Biochemist: The target is a thiamine-binding protein domain-containing protein from Candidatus Argoarchaeum ethanivorans, possibly just one domain of it.

Target sequence: MCVTLNVTAELQIVVLGTDDTSMSDFVAIAAATLEKLNINYQITPMGTAVEGSLDDILESVKAIHEAIVSTGAKRIVTHLTIDDRRDRPKGLDGKVASVKSKSH

Starting minibinder, 81 residues: SDFVDVLKARLFNALENVEDFTLTGVEVEKEGNALEIIVTLIDDNGKEEKIKIFFFGIPENPDRVVEIVKEVVEDYIEDNS

Predicted structure:
Amino acid sequence: MCVTLNVTAELQIVVLGTDDTSMSDFVAIAAATLEKLNINYQITPMGTAVEGSLDDILESVKAIHEAIVSTGAKRIVTHLTIDDRRDRPKGLDGKVASVKSKSH
Amino acid sequence: SDFVDVLKARLFNALENVEDFTLTGVEVEKEGNALEIIVTLIDDNGKEEKIKIFFFGIPENPDRVVEIVKEVVEDYIEDNS
């Protein structure tokens, strides 16, 4: 199958900051980047969940890094776990519903 | 206790034996999906280091946060020792 499918991913970005960067500045940069790229995201128990094509997810991570580097950040550590499920594609809402169903 | 209290305690325990430094403080602040951690260390010469770490996307498990912060702090210290 050659059709591009959406993937879901867990995104955690860790920044070694400077004295000049507040938590609110960092949050605003990250959120603004995701919104600018129209990434579907939500806060979950496991962090920040994102959904989109693989290309869009990877581009969003790159864009967040570039925006954070522009603030003078000394180090960025990104953990990205991609669930590229082609056998049974699910979005973020589908993943949450599936977990709740199995817990009952 | 809540996530912040558990995290502070586990960070202190994980970081108190960092080589050549003495841990003097751990501060944790959570707002929405963001986390700010400030680690205060004093080296053998009495020089204070404050290491400020931000998370965007917060692992629910505090142990995952501790693992990441420990790696970042230890690498920072090795690079600046």

Where is the site?

Structural biologist: Binder strand 3 pairs with the target strand around I13 and V15, flanked by target loops and a helix. All structures and outcomes here are computed predictions about the interface, not measurements. Each step is compared with the current lead, initially the starting design, and only improvements carry forward.

Biochemist: Binder E29 in strand 1 touches target M23. F54 in strand 3 pairs with target V15 and contacts G17, T21, S22 and M23. If we make E29->K and F54->Y, do we lose affinity?

Structural biologist: No, we gain predicted affinity, and both swaps carry forward. K29 has no steady contact. Y54 keeps the pairing, reaches target F26 and hydrogen-bonds to the T21 backbone. Its hydroxyl plausibly helps, though neither swap is tested alone.

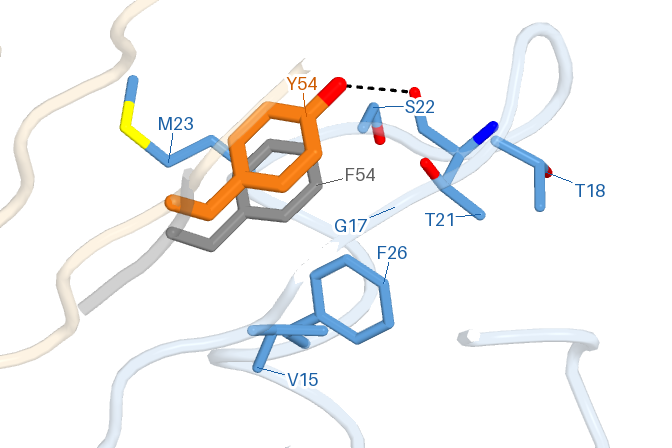
F54->Y near target T21, M23 and F26, with the old side chain gray, the new one orange and target residues blue. Each close-up shows one of several predicted models, with close polar atoms joined by dashes; the text goes by what most predictions agree on, which may be fewer bonds.

Biochemist: Binder loop residue N33 hydrogen-bonds to the target's T44 backbone and touches P45, while D75 in helix 2 salt-bridges target R75. Are N33->V and D75->W bad news for binding?

Structural biologist: Yes, predicted binding suffers badly. V33 touches target I43, and W75 meets target L16 and R75. Greasy contacts apparently cannot replace the lost polar bonds.

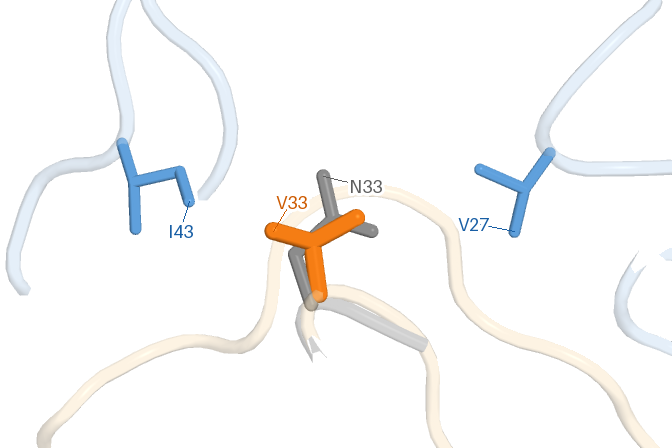
N33->V near target V27 and I43, with the old binder laid onto the new pose.

Biochemist: Binder F56 in strand 3 pairs with target I13 and touches V27; loop residue I58 shares a backbone bond with target P45. Weaker or stronger with F56->E and I58->D?

Structural biologist: Much weaker, as modelled. Both backbone bonds survive, and E56 adds hydrogen bonds to target Q12 and T48. Burying charge beside target V27 probably costs more than these repay.

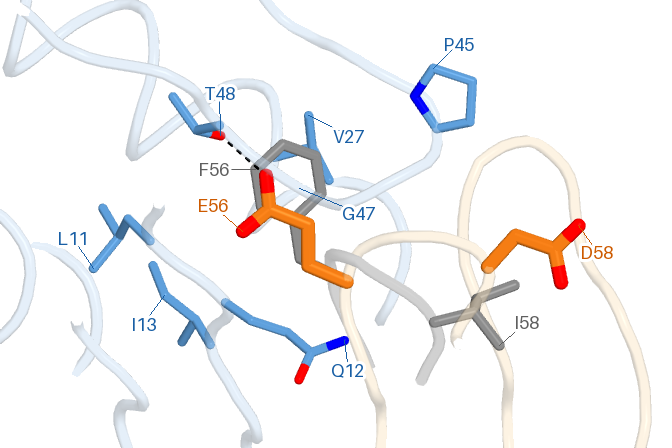
F56->E and I58->D near target I13, V27, P45 and T48.

Biochemist: Binder Y54 bonds to target T21, and loop residue P59 rests on target Q12. Relative to the current lead, is Y54->L with P59->V tighter or looser?

Structural biologist: Looser, by prediction. L54 still touches target M23 and F26 but cannot make the T21 bond, and V59 only grazes target P45 and M46. Losing either the hydroxyl or proline's rigidity could explain it.

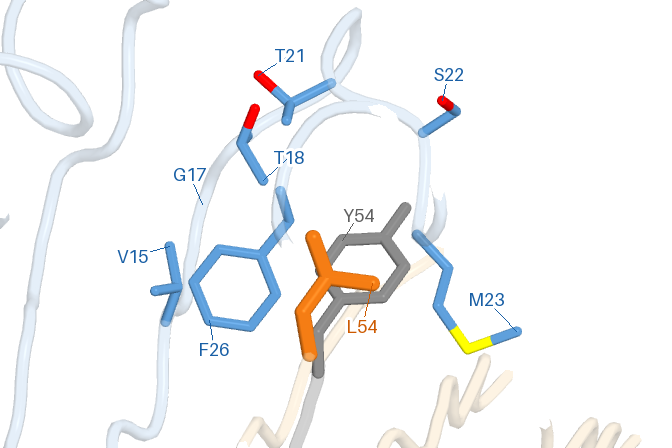
Y54->L near target T21, M23 and F26.

Biochemist: Binder loop residue E60 lies against target M46, and E71 in helix 2 grazes target R75. In your view, are E60->I and E71->A a gain or a loss?

Structural biologist: Seemingly a large loss in predicted binding. I60 only brushes target M46, A71 has no steady contact, and binder N33 leaves target T44 and P45. A looser hold on that target loop may be responsible.

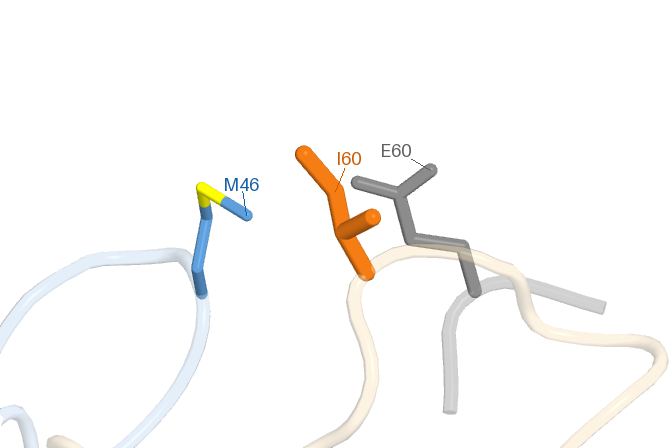
E60->I beside target M46.

Biochemist: Binder N33 holds target T44 and P45, while I53 in strand 3 skims target V14 to L16. If we make N33->S and I53->L, do we lose affinity?

Structural biologist: Yes, predicted affinity falls sharply. L53 settles against target V14 and L16, but S33 merely grazes target I43 and T48. Serine may be too short to reproduce asparagine's bond.

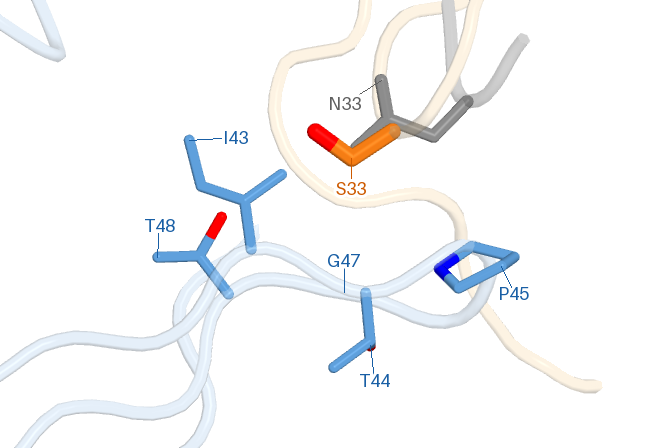
N33->S near target I43, T44 and P45.

Biochemist: Binder loop residue G57 lightly contacts target Q12 and P45 to G47, and P59 rests on target Q12. Are G57->V and P59->L bad news?

Structural biologist: Yes, predicted binding suffers greatly. No reliable pose emerges, so contacts cannot explain it. Perhaps the turn needs glycine's backbone freedom or proline's constraint.

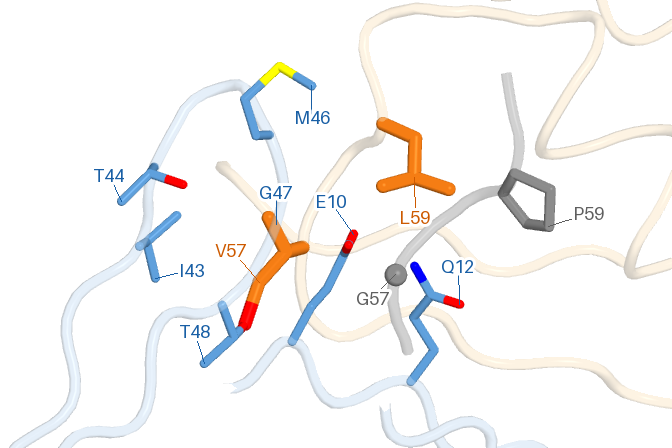
G57->V and P59->L near target Q12, M46 and G47.

Biochemist: Binder E31 in strand 1 leans on target M23, which L35 in strand 2 only grazes. Weaker or stronger with E31->Y and L35->F?

Structural biologist: Far weaker, in the prediction. Both rings meet target M23 much as before, but the pose shifts and binder N33 and A34 lose contacts. The extra bulk may unseat the binder.

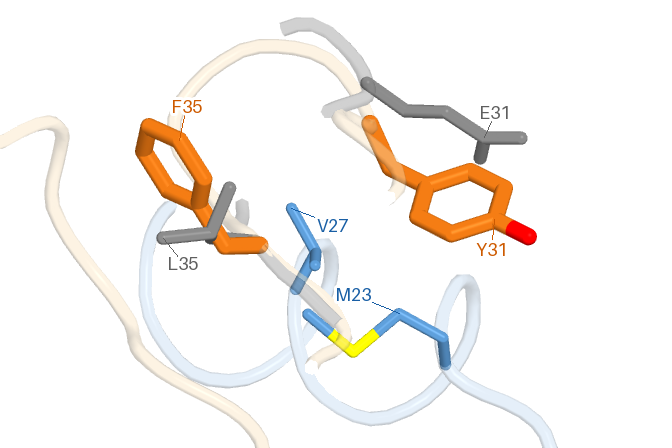
E31->Y and L35->F near target M23 and V27, with the old binder laid onto the new pose.

Biochemist: Binder A34 in strand 2 touches target M23, and F56 touches target I13 and V27. Is A34->M with F56->Y tighter or looser than the current lead?

Structural biologist: Looser, as computed. Yet M34 adds target V27, and Y56 reaches target A30 and hydrogen-bonds to T48. The contacts don't explain the loss, though burying a hydroxyl may be costly.

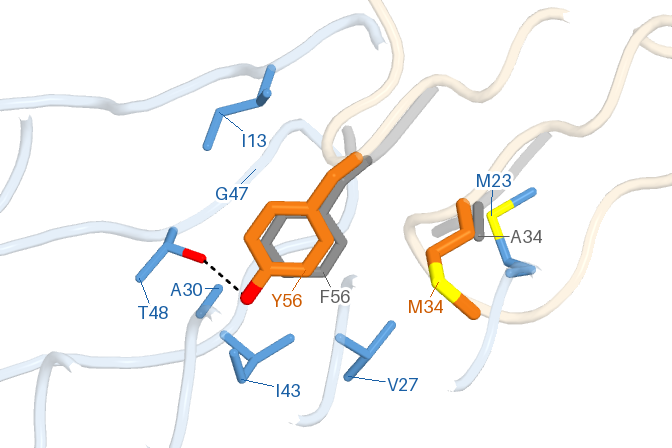
F56->Y and A34->M near target I13, V27, A30 and T48.

Biochemist: Binder E31 and, in strand 2, E36 both lie against target M23. Would you call E31->M with E36->R a gain or a loss?

Structural biologist: Seemingly a heavy predicted loss. Both still touch target M23, and binder K52 gains a salt bridge to target D20. But binder N33 releases target T44 and P45, and Y54 loses target G17, so the damage may be indirect.

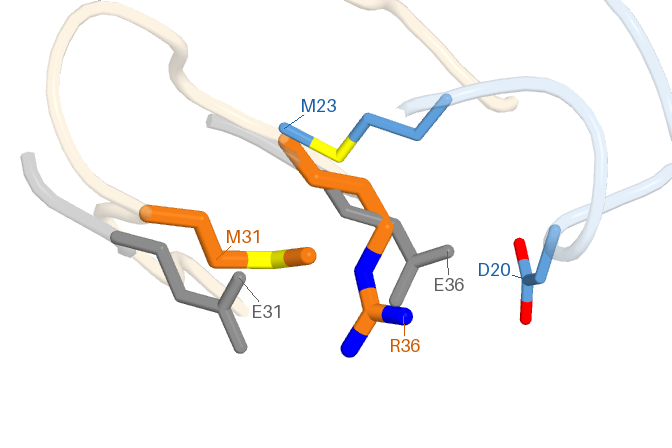
E31->M and E36->R near target D20 and M23.

Biochemist: Binder P59 sits on target Q12, and Y76 in helix 2 skims target L16 and K74. If we make P59->Q and Y76->E, do we lose affinity?

Structural biologist: Yes, predicted affinity falls steeply. Q59 bonds to the target's M46 backbone and E76 salt-bridges target R75, but binder N33, I58 and E60 lose contacts with target P45 or M46. That disruption probably outweighs the additions.

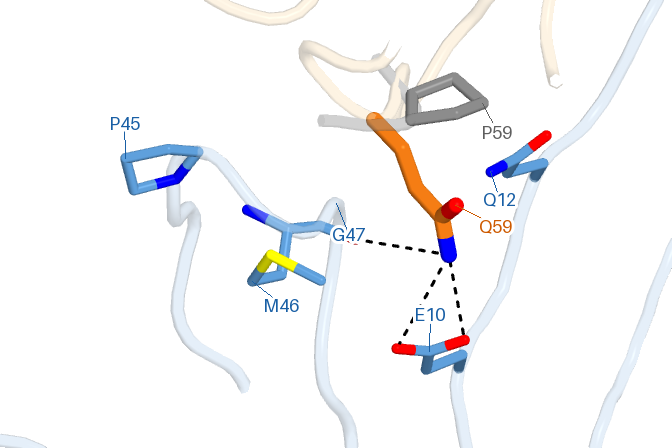
P59->Q near target Q12, P45 and M46, with the old binder laid onto the new pose.

Biochemist: Binder E36 touches target M23, as does Y54, which also bonds to target T21. Are E36->V and Y54->H bad news?

Structural biologist: Yes, modelled binding suffers severely. V36 has no lasting contact. H54 keeps the strand pairing and target M23 and F26, but loses target G17, S22 and the T21 bond. Both replacements may simply be too short.

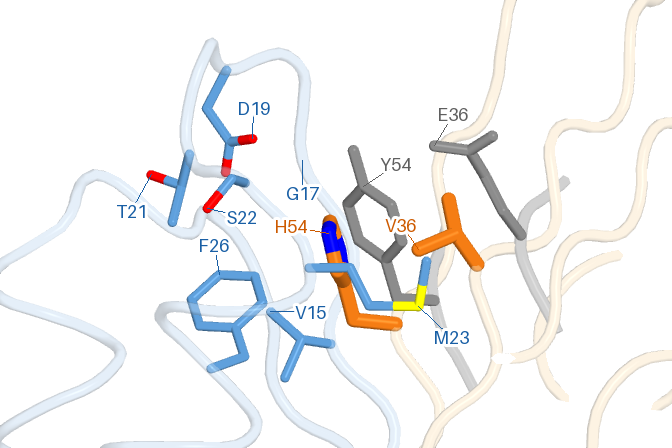
Y54->H and E36->V near target V15, T21, M23 and F26.

Biochemist: Binder I53 brushes target V14 to L16, and R64 in helix 2 hydrogen-bonds to target H79. Weaker or stronger with I53->F and R64->Y?

Structural biologist: Much weaker, by prediction. F53 still only brushes that strand, and Y64 keeps a bond to target H79. Binder N33 loses its hold, and I58 trades target P45 for G47, suggesting that the rings disturb the fit from a distance.

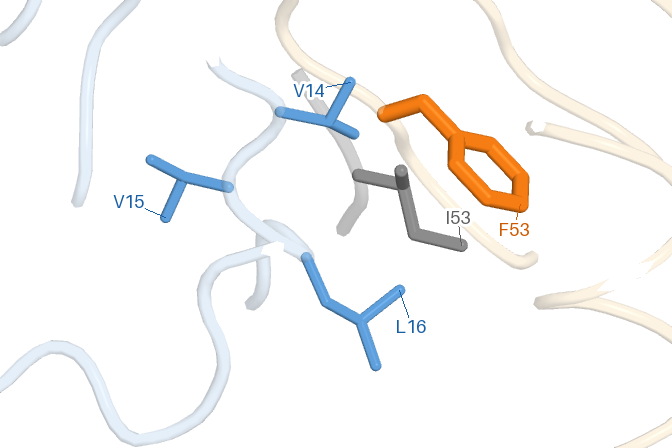
I53->F near target V14, V15 and L16.

Biochemist: Binder K52 in strand 3 shares a backbone bond with target G17, and F56 touches target I13 and V27. Is K52->P with F56->L tighter or looser than the current lead?

Structural biologist: Tighter, as predicted, and both swaps carry forward. P52 keeps the bond and nestles against target G17 and T18. L56 keeps phenylalanine's contacts and adds target F26, while binder Y54 gains another bond to target T21. Proline may steady the strand and leucine may fit better, but their contributions can't be separated.

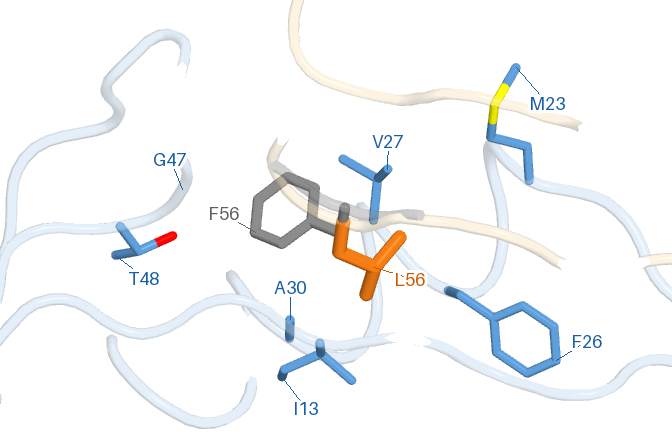
F56->L near target I13, F26 and V27.

Biochemist: Binder K50 in strand 3 has no steady contact, and V72 in helix 2 rests on target L16. Are K50->R and V72->L a gain or a loss?

Structural biologist: Seemingly neither; a predicted wash, so the current lead stays. R50 grazes target T18 and D19, and L72 exchanges target L16 for R75, probably an even trade.

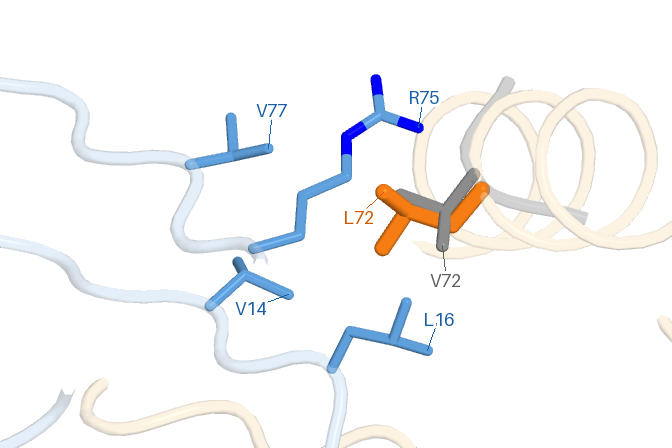
V72->L near target L16 and R75.

Biochemist: Binder F55 in strand 3 lies on target V14, and E60 on target M46. If we make F55->L and E60->M, do we lose affinity?

Structural biologist: No, predicted affinity is about the same, and neither swap is kept. L55 only skims target I13 and V14. M60 takes over the packing and backbone bond with target P45 that binder N33 and I58 give up, which may compensate.

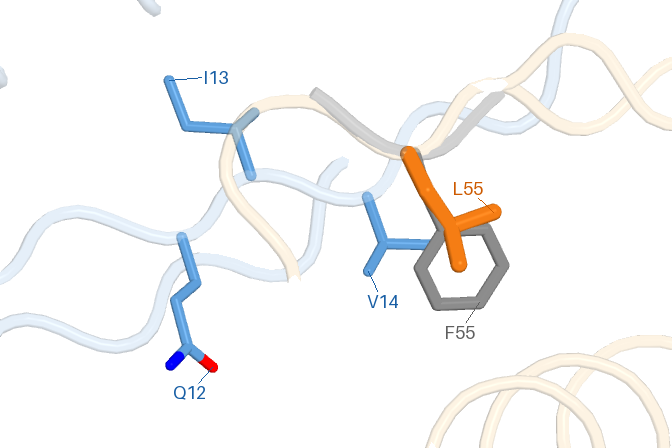
F55->L near target Q12, I13 and V14.

Biochemist: Binder L56 contacts target I13, F26 and V27, and R64 bonds to target H79. Are L56->W and R64->E bad news?

Structural biologist: Yes, predicted binding suffers. W56 spreads along the target helix as far as L34, but E64 loses the H79 bond, and binder N33 and Y54 each lose a hydrogen bond. The large ring may push its neighbours out of place, though either swap could be responsible.

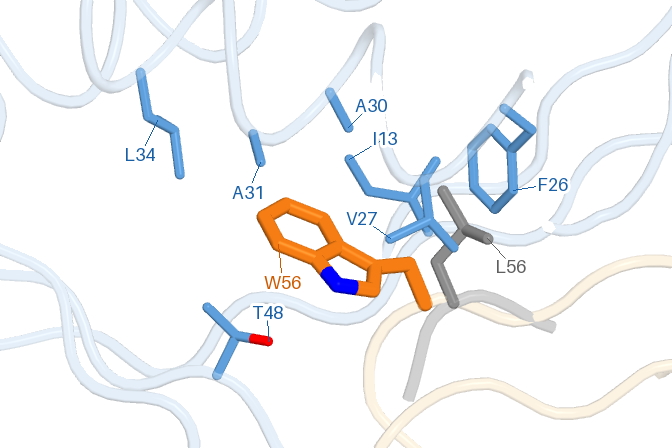
L56->W near target F26, V27, A30 and L34.

Biochemist: Binder P59 touches target Q12, and E60 touches target M46. Weaker or stronger with P59->R and E60->D?

Structural biologist: Weaker, as modelled. R59 moves onto target M46, D60 just grazes target P45, and binder I58 switches its backbone bond to target G47. The loop seems to rearrange without proline.

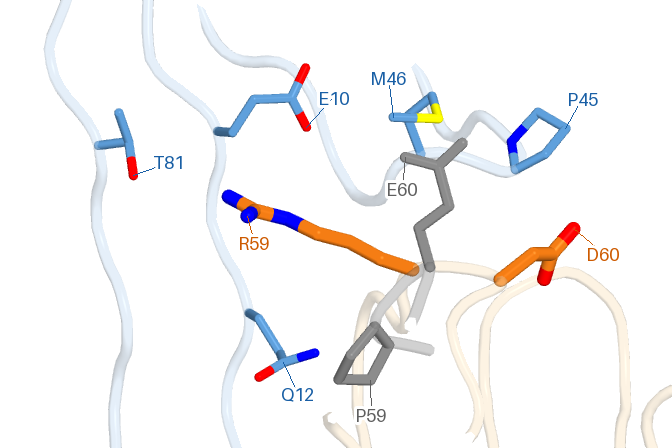
P59->R and E60->D near target Q12, P45 and M46.

Biochemist: Binder N33 now bonds to the backbone of target T44 and G47, and R64 to target H79. Is N33->R with R64->I tighter or looser?

Structural biologist: Far looser, by prediction. The pose is too uncertain to read contacts from, but removing two polar anchors at once is a plausible cause.

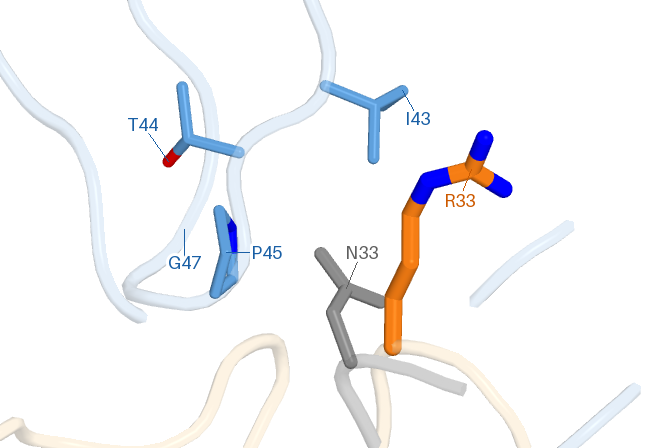
N33->R near target T44, P45 and G47, with the variant laid onto the earlier design's pose.

Biochemist: Which design is best overall?

Structural biologist: The one carrying E29->K, K52->P, F54->Y and F56->L. It is predicted to bind far better than the start, with a confidently modelled interface.

Final sequence: SDFVDVLKARLFNALENVEDFTLTGVEVKKEGNALEIIVTLIDDNGKEEKIPIYFLGIPENPDRVVEIVKEVVEDYIEDNS

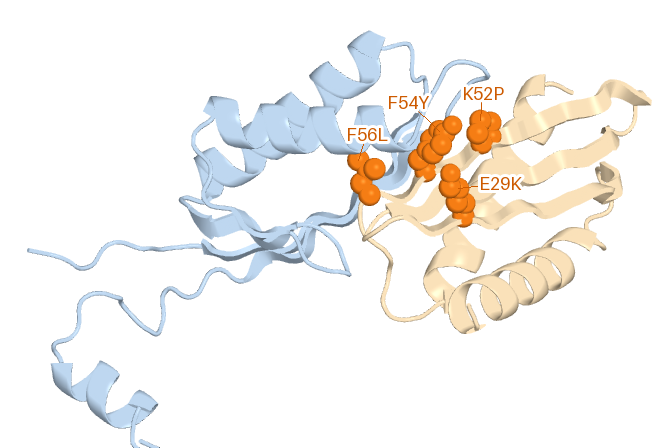
The final complex, target pale blue and binder pale orange, with side chains that differ from the start as orange spheres.

Biochemist: So what does this target want from a binder?

Structural biologist: The predictions favor a strand whose positions 52, 54 and 56 pair with target G17, V15 and I13. Proline suits 52, tyrosine at 54 combines packing with bonds to target T21, and leucine at 56 fits the hydrophobic patch of target I13, F26 and V27. They also favor holding the target's T44 to G47 loop with asparagine at binder 33 and a turn that retains G57 and P59. Binder E31, A34 and E36 surround target M23, while binder R64 and D75 provide polar partners for target H79 and R75.

The predictions argue against charge or larger rings at 56, shorter side chains at 54, and replacing N33, P59 or R64. Because every swap comes paired, these preferences are inferences. Added contacts seldom seem to pay when they cost existing hydrogen bonds.